The target is a SUKH-3 domain containing protein from Hymenobacter.

Target sequence: MIAFAEDVEQALQEAGWYQGRSTDISQYQEVIEREGLPWNRAVHGFLSEFGGLLLHFVRHDGSLTSAHFHALRALGSDDAFWVPEKYAPRLPQHQLCVVGQAYNNQLLLFMDETGAMYGGFEDFLYLIAATGAEAIQAICLDLKFKEL

Starting antibody Fv, numbered sequentially along each chain: VH: QVQLPESGPRLVKPSETLSLTCSVSGELIKKGFYLYTWIRQHPGKGLEWIGNIHHKGITKYSPSLKTRLTISIDTSKNQFYLRLNSATAADTAVYYCARIGDIANDWDEDDPDRDVWGQGTTVTVSS VL: DIVMTQSPLSLPVTPGEPASISCRSSQSMKDPFSNTTLDWYLQKPGQSPQLLIYLISNRFSGVPDRFSGSGSGTYFTLKISRVEAEDVGVYYCMQMLNGLLTFGQGTKVEIK

Modelled complex:
Amino acid sequence: MIAFAEDVEQALQEAGWYQGRSTDISQYQEVIEREGLPWNRAVHGFLSEFGGLLLHFVRHDGSLTSAHFHALRALGSDDAFWVPEKYAPRLPQHQLCVVGQAYNNQLLLFMDETGAMYGGFEDFLYLIAATGAEAIQAICLDLKFKEL
Amino acid sequence: QVQLPESGPRLVKPSETLSLTCSVSGELIKKGFYLYTWIRQHPGKGLEWIGNIHHKGITKYSPSLKTRLTISIDTSKNQFYLRLNSATAADTAVYYCARIGDIANDWDEDDPDRDVWGQGTTVTVSS
Amino acid sequence: DIVMTQSPLSLPVTPGEPASISCRSSQSMKDPFSNTTLDWYLQKPGQSPQLLIYLISNRFSGVPDRFSGSGSGTYFTLKISRVEAEDVGVYYCMQMLNGLLTFGQGTKVEIK
């Protein structure tokens, strides 16, 4: 796992993260599988460490925003079923599962079986990073994502 | 529990600086990601946003007031401030300080203090 | 400059009947990276404003379910399914866009 930038690590710690965090995610898995999204090992590992965290950060323009990894709240969004219906056909990996939301819940966050993190909003689709930890850093540092 | 009383002179002479203080109690300004905000309401009129400040000193100002406006914060006193230079009669209003709900935290339904307003203080600009 | 336009500005109502207030923004909220919200406030006579609805459609804690919000893009609506006497006051929509706040003009709701 990458070393987080100091500001990112502080945001994570303020949200309740610590090195080696492991939370009970069995309810996430049960509900998500019941709703028909493909739970995978990468999602399992990611949500075990970061599940339920709410991160606050400041963007380059000085505005405040957030990202969270409360997967059941993400699943309840209107856009969650765009993942299998609209986004999966545009990607080579098809075991895609929601893990959270960003930017005042506007960007849906989801992860494939390789651990890559994507962002979706209506027709827009982004590759955020190749791993969940790298995605957290890219989001908190307000980096530009690759539009797909 | 969180309270934001406004204080400052209630009468300001034209061309002088309107200065107000918001004292925050029940929380520490430096401990969160909140927008500490000034809003005013002219007699018989609607709400007008003045500006806001984040605890790291980042400010946003209303475009119509920006050239006359300074908002600042003192985390050691747990206060934030409004200065509006070159006051005119058009600045007569009730002034509110507020903690407007953190947009990043707005899905927390169990936070009863998410959106907190002061009681308001009337400032009259008159000779 | 963002302009928020409310309609109507005055809304006399009969208790038990529905009410609807609209708000139009000069700036669209459809951008995944714009940090934006559309909120509704009620200012009862002699009181500070209080939050009713945040992020278009979410009721704030303690707000009765007769209040609902909807909309997208530039057009938003607050509805009261059955108006009660305690609902009198001035209703404001407010848009936050990248840390800048803009209130609508307000809609005065009063009992006929």

Every structure and outcome here comes from computation, and none from a laboratory measurement.

## Candidate 1

VH H54L + VL F33W is predicted to impair binding relative to the starting design, our first template. In the template, VH H54 lies against target L64, while VL F33 meets target Y103, Y126 and F145. The candidate has no reliable pose, so neither change can be singled out.

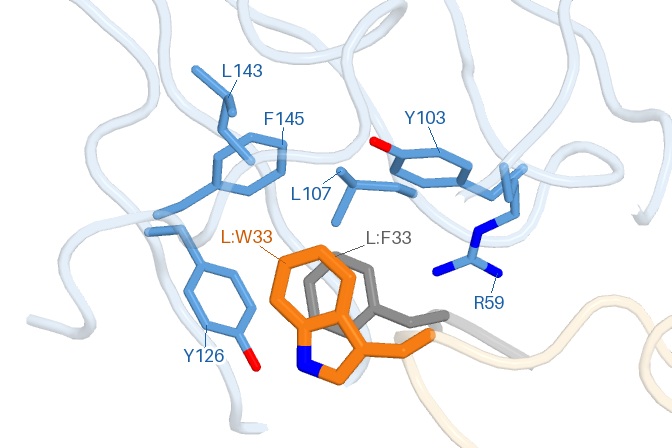
VL F33W near target Y103, Y126 and F145, with the old side chain gray, the new one orange and target residues blue. The close-ups each come from a single predicted structure, whose polar contacts are dashed; the text follows the consensus of the predictions, so the two can differ.

## Candidate 2

VL K30R + VL P32W is expected to reduce affinity. In the template's CDR-L1, K30 forms a salt bridge with target E122 and P32 rests on target F121. The new pose is uncertain. Arginine preserves the charge, so the bulky tryptophan is the likelier cause.

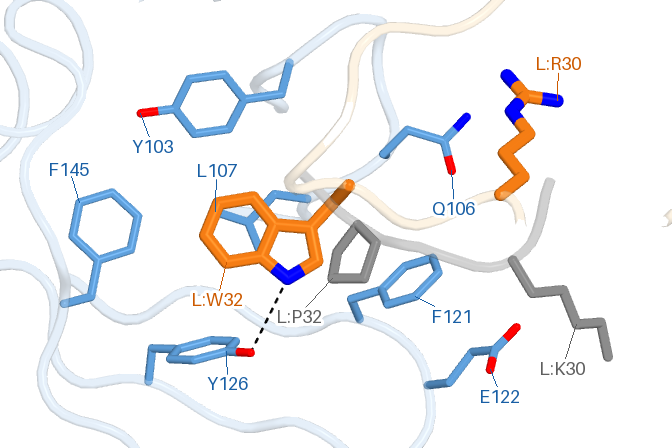
VL K30R and P32W near target F121 and E122.

## Candidate 3

VL K30R alone leaves predicted affinity about the same. Arginine keeps the salt bridge to target E122 and also reaches D123, without evident benefit. This points to P32W as the earlier liability. The template stays.

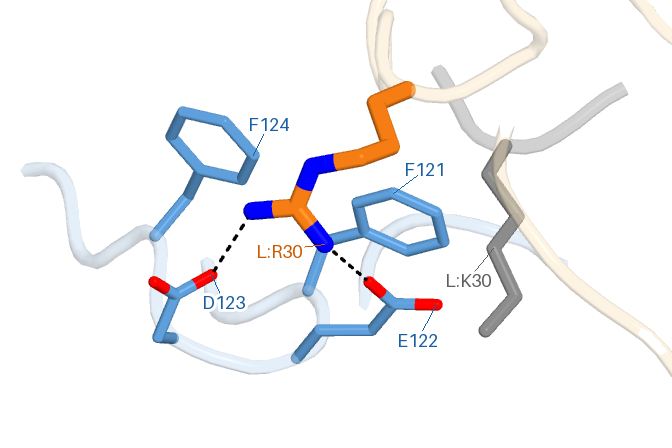
VL K30R beside target E122 and D123.

## Candidate 4

VH L35R + VL P32T + VL F33S is disfavored by the calculation. Polar side chains replace nonpolar ones facing target L64, F121 and the Y103/Y126/F145 cluster, respectively. Lost hydrophobic contact is plausible, but the pose is too uncertain to confirm it.

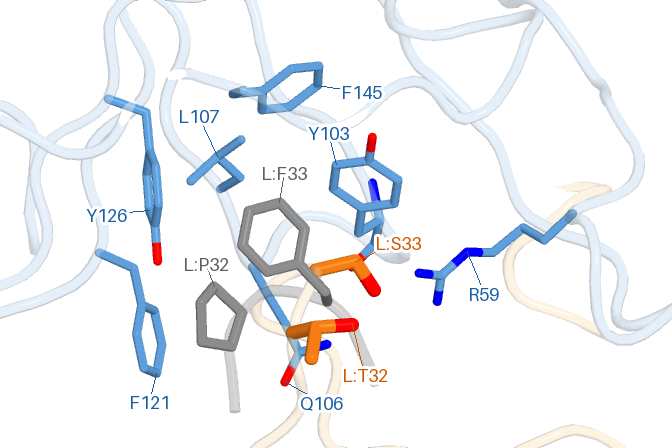
VL P32T and F33S, laid onto the earlier pose, near target F121, Y126 and F145.

## Candidate 5

VH F33L + VL F33M is expected to give a weaker binder. Both changes remove aromatic rings, the first from target H56, V58 and L64, the second from the target's aromatic cluster. With no dependable pose, their effects cannot be separated.

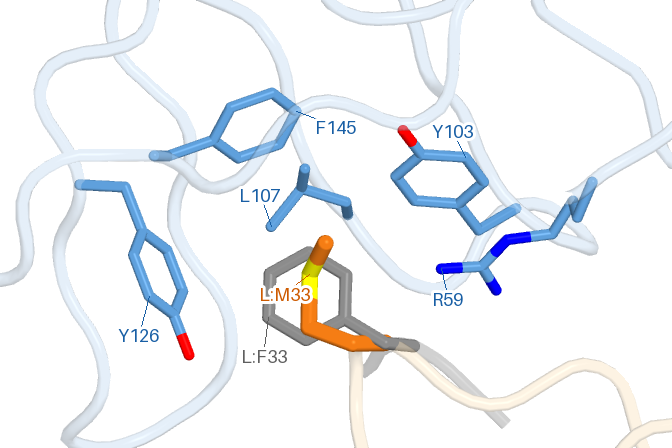
VL F33M near target Y103, Y126 and F145.

## Candidate 6

VH F33W + VL K30R is predicted to improve binding. The tryptophan, in CDR-H1, retains target H56, V58 and L64 and adds F57, while VL R30 again pairs with target E122 and D123. Because K30R alone was neutral, the gain probably comes from the broader ring covering more of this strand. This becomes the template.

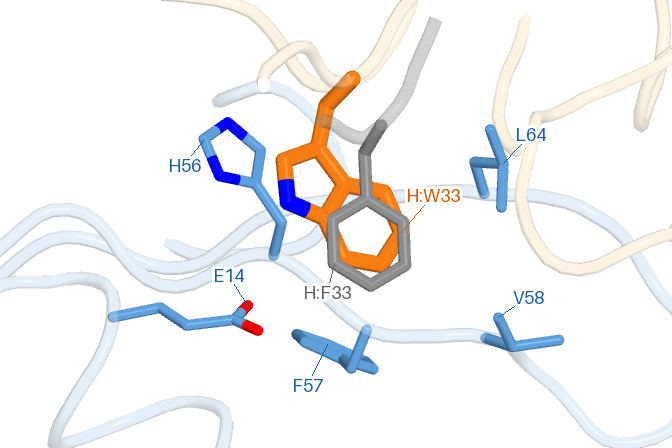
VH F33W against target H56, F57, V58 and L64.

## Candidate 7

VL G99D is expected to enhance affinity. Glycine in CDR-L3 only grazes target S63, whereas aspartate rests against it and hydrogen bonds to the backbone of L64. VH H54 also gains a bond to the backbone of target G62. A short carboxylate seems well suited to this exposed strand backbone, and the change is carried forward.

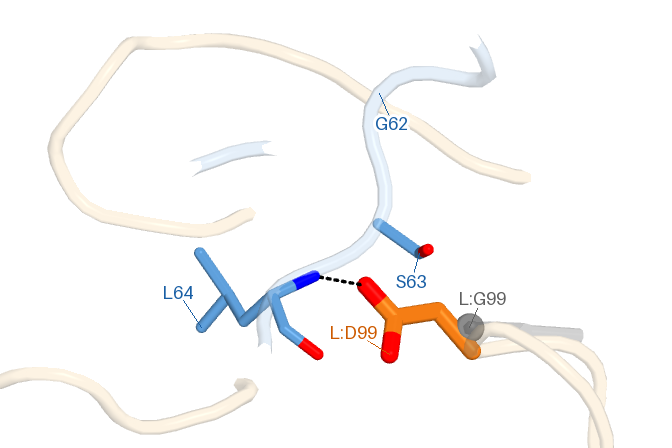
VL G99D beside target G62, S63 and L64.

## Candidate 8

VL F33H makes little difference to predicted binding. Histidine keeps the backbone hydrogen bond to target R59 and the contacts with Y126 and F145, but loses Y103. A smaller, more polar ring appears tolerable. The template keeps phenylalanine.

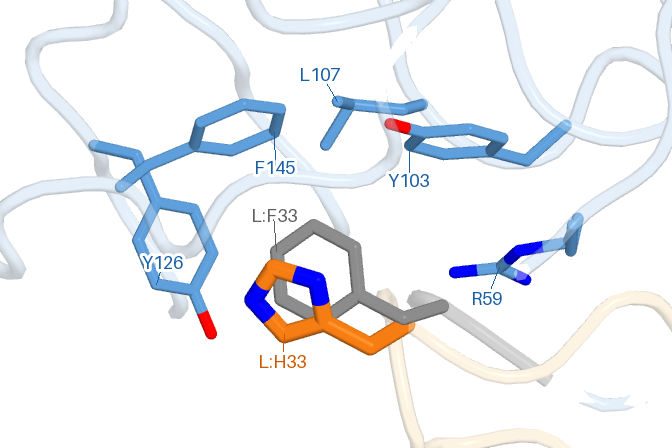
VL F33H among target R59, Y103, Y126 and F145.

## Candidate 9

VH I103V + VH D108Y is neutral in the calculation and is not adopted. In CDR-H3, valine gives up isoleucine's contacts with target L64 and T65 and only brushes N104. Position 108 stays at the fringe of target R73, so neither change builds a substantial contact.

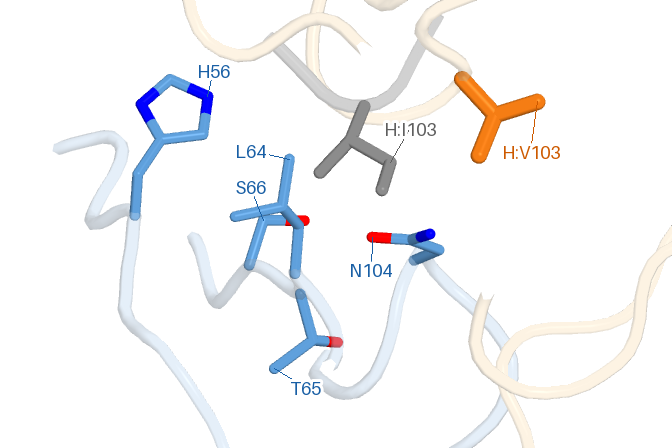
VH I103V near target L64, T65 and N104.

## Candidate 10

VH I103T + VH D106Q + VH W107F is expected to bind about as well as the template, which stays. Glutamine trades a backbone bond to target R73 for hydrogen bonds to S66 and N105. Phenylalanine keeps target L54, H68 and R73 but loses H70 and a backbone bond, and threonine makes only glancing contacts. Gains and losses may cancel.

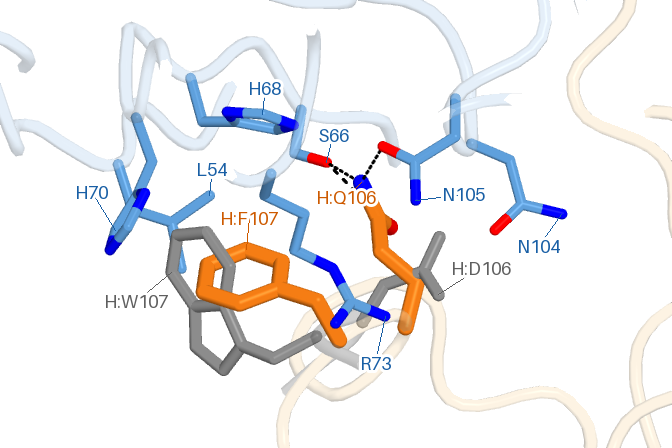
VH D106Q and W107F near target L54, S66, H68, R73 and N105.

## Candidate 11

VH I103V + VH N105D + VL S34G is favored by the calculation. VH D105 hydrogen bonds to target H56, where asparagine had no stable partner. Valine shifts from target L64 and T65 to N104 and N105, bonding to N104 through its backbone. VL position 34 remains peripheral.

Nearby, VH D102 gains a hydrogen bond to target S66 and VH A104 meets target L54, suggesting that CDR-H3 seats better as a whole. No single change can be credited, and all three enter the template.

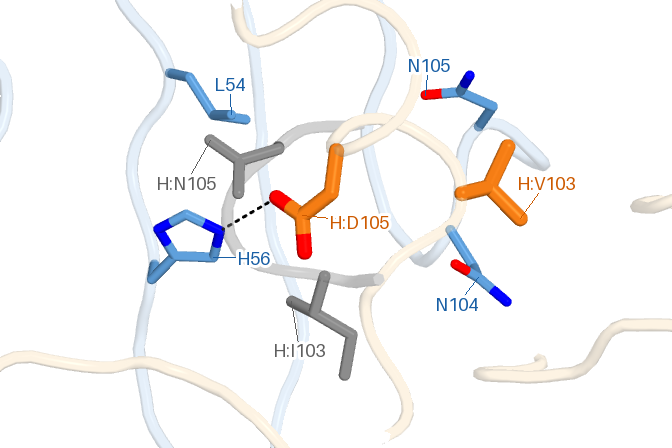
VH I103V and N105D near target H56, N104 and N105, with the old binder laid onto the new pose.

## Candidate 12

VL D31N has no clear effect on predicted affinity. Either side chain only skims target Q106 and F121, so the charge here probably matters little. The template is unchanged.

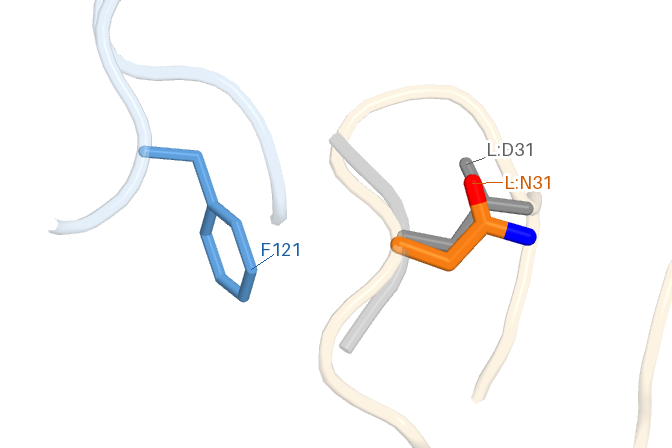
VL D31N near target F121.

## Candidate 13

VH H54T + VH D105E + VL D99L is expected to be a much weaker binder. Each change loses a hydrogen bond: threonine to the backbone of target G62, glutamate to H56, and leucine to the backbone of L64. The bond from VH D102 to target S66 also disappears. Glutamate preserves the charge, which suggests that reach matters too, although the individual costs are unknown.

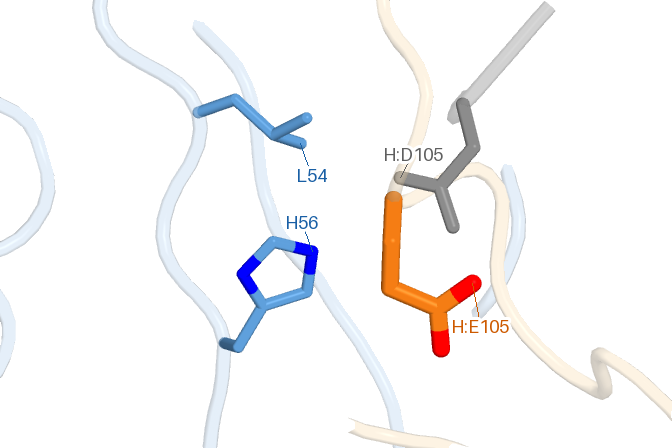
VH D105E near target L54 and H56.

## Candidate 14

VH D108Y alone leaves computed binding essentially level. Tyrosine reaches target L54, where aspartate had no lasting contact. This added contact brings no evident benefit, and the template keeps aspartate.

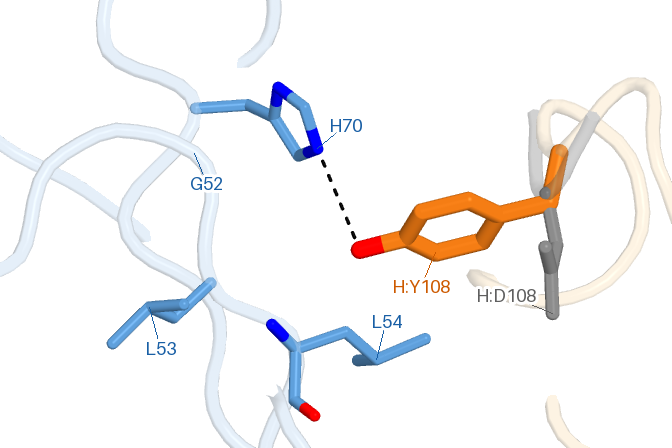
VH D108Y near target L54 and H70.

## Candidate 15

VH D102V + VH D108Y + VL F33D is predicted to bind about equally well and is set aside. Valine exchanges the bond to target S66 for contact with L64 and a backbone bond to N104, while tyrosine finds no stable partner. VL D33 retains the backbone bond to target R59 but loses Y103, L107, Y126 and F145. New contacts elsewhere may compensate, so the ring seems dispensable in this setting.

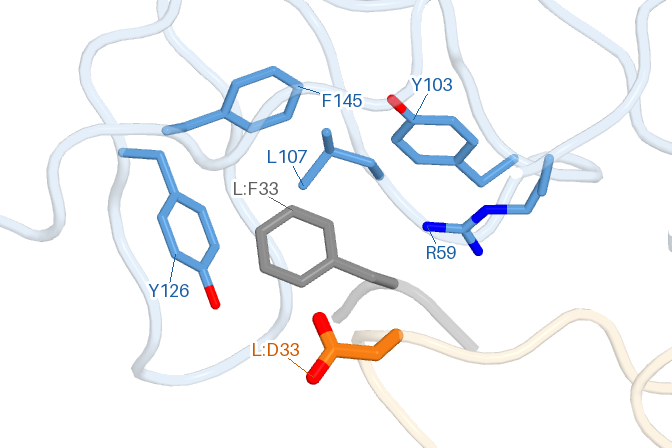
VL F33D near target R59, Y103, Y126 and F145.

## Candidate 16

VH L35G + VL P32N + VL L55H is strongly disfavored by the calculation. The changes remove a leucine from target L64, a proline from F121, F124 and Y126, and a marginal leucine near N104. No trustworthy pose emerges. The first two offer the likelier explanation, since they replace established nonpolar contacts.

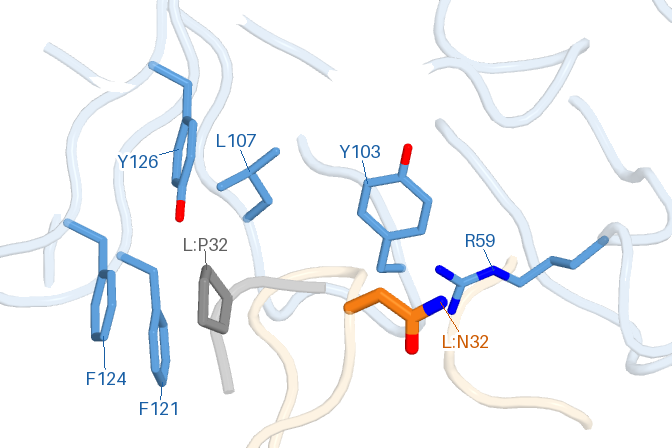
VL P32N, laid onto the earlier pose, near target F121, F124 and Y126.

## Candidate 17

VL R30K + VL D31N + VL P32A is predicted to impair binding. Lysine touches target E122, but the salt bridges are gone, and alanine loses proline's contacts with F121, F124 and Y126. Exchanges at VL 30 and 31 were neutral alone, so P32A is the leading suspect. Proline may both fit the aromatic surface and hold the loop in shape.

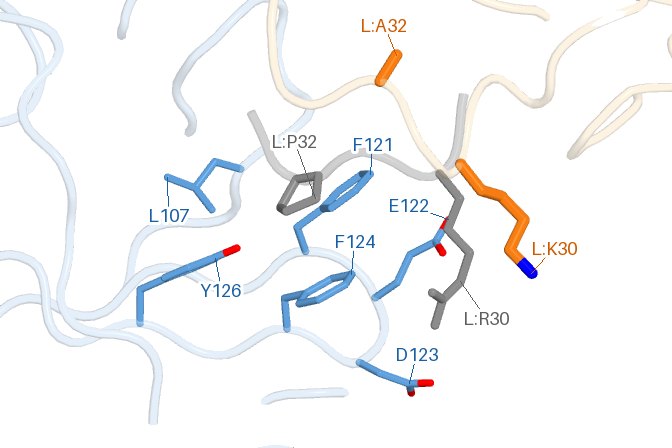
VL R30K and P32A near target F121, E122, D123, F124 and Y126.

## What the target wants

The best design is candidate 11, carrying VH F33W + I103V + N105D and VL K30R + S34G + G99D. It has a confidently modelled interface and is expected to bind far more strongly than the starting design.

Final sequence: VH: QVQLPESGPRLVKPSETLSLTCSVSGELIKKGWYLYTWIRQHPGKGLEWIGNIHHKGITKYSPSLKTRLTISIDTSKNQFYLRLNSATAADTAVYYCARIGDVADDWDEDDPDRDVWGQGTTVTVSS VL: DIVMTQSPLSLPVTPGEPASISCRSSQSMRDPFGNTTLDWYLQKPGQSPQLLIYLISNRFSGVPDRFSGSGSGTYFTLKISRVEAEDVGVYYCMQMLNDLLTFGQGTKVEIK

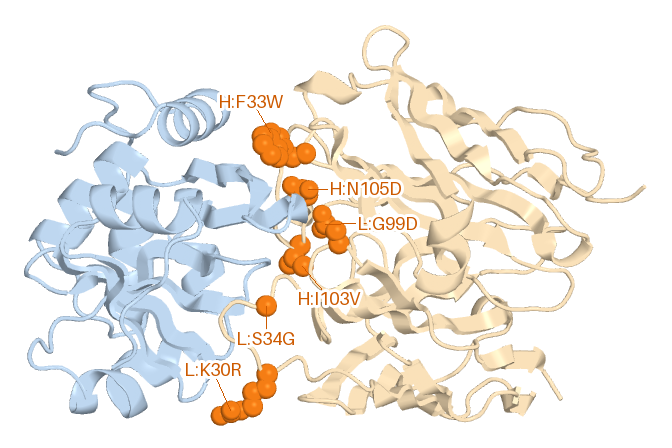
The final complex, with the target pale blue, the binder pale orange and side chains that differ from the start as orange spheres.

The predictions favor a broad aromatic at VH 33 over target H56 to L64, with VH L35 and H54 alongside L64. They favor short hydrogen-bonding carboxylates at VL 99, facing the target's L64 backbone, and, less certainly, at VH 105, facing H56. An aromatic at VH 107 covers target L54, H68 and R73.

In CDR-L1, the predictions favor proline at VL 32 against the target's aromatic rings, beside a positive residue at VL 30 for E122 and D123. VL 33 can tolerate polar replacements, and the changes tried at VL 31 and VH 108 add little.

Replacements of VL P32, VH L35 or VH H54 are best avoided: every candidate containing one is disfavored, although none was tested alone.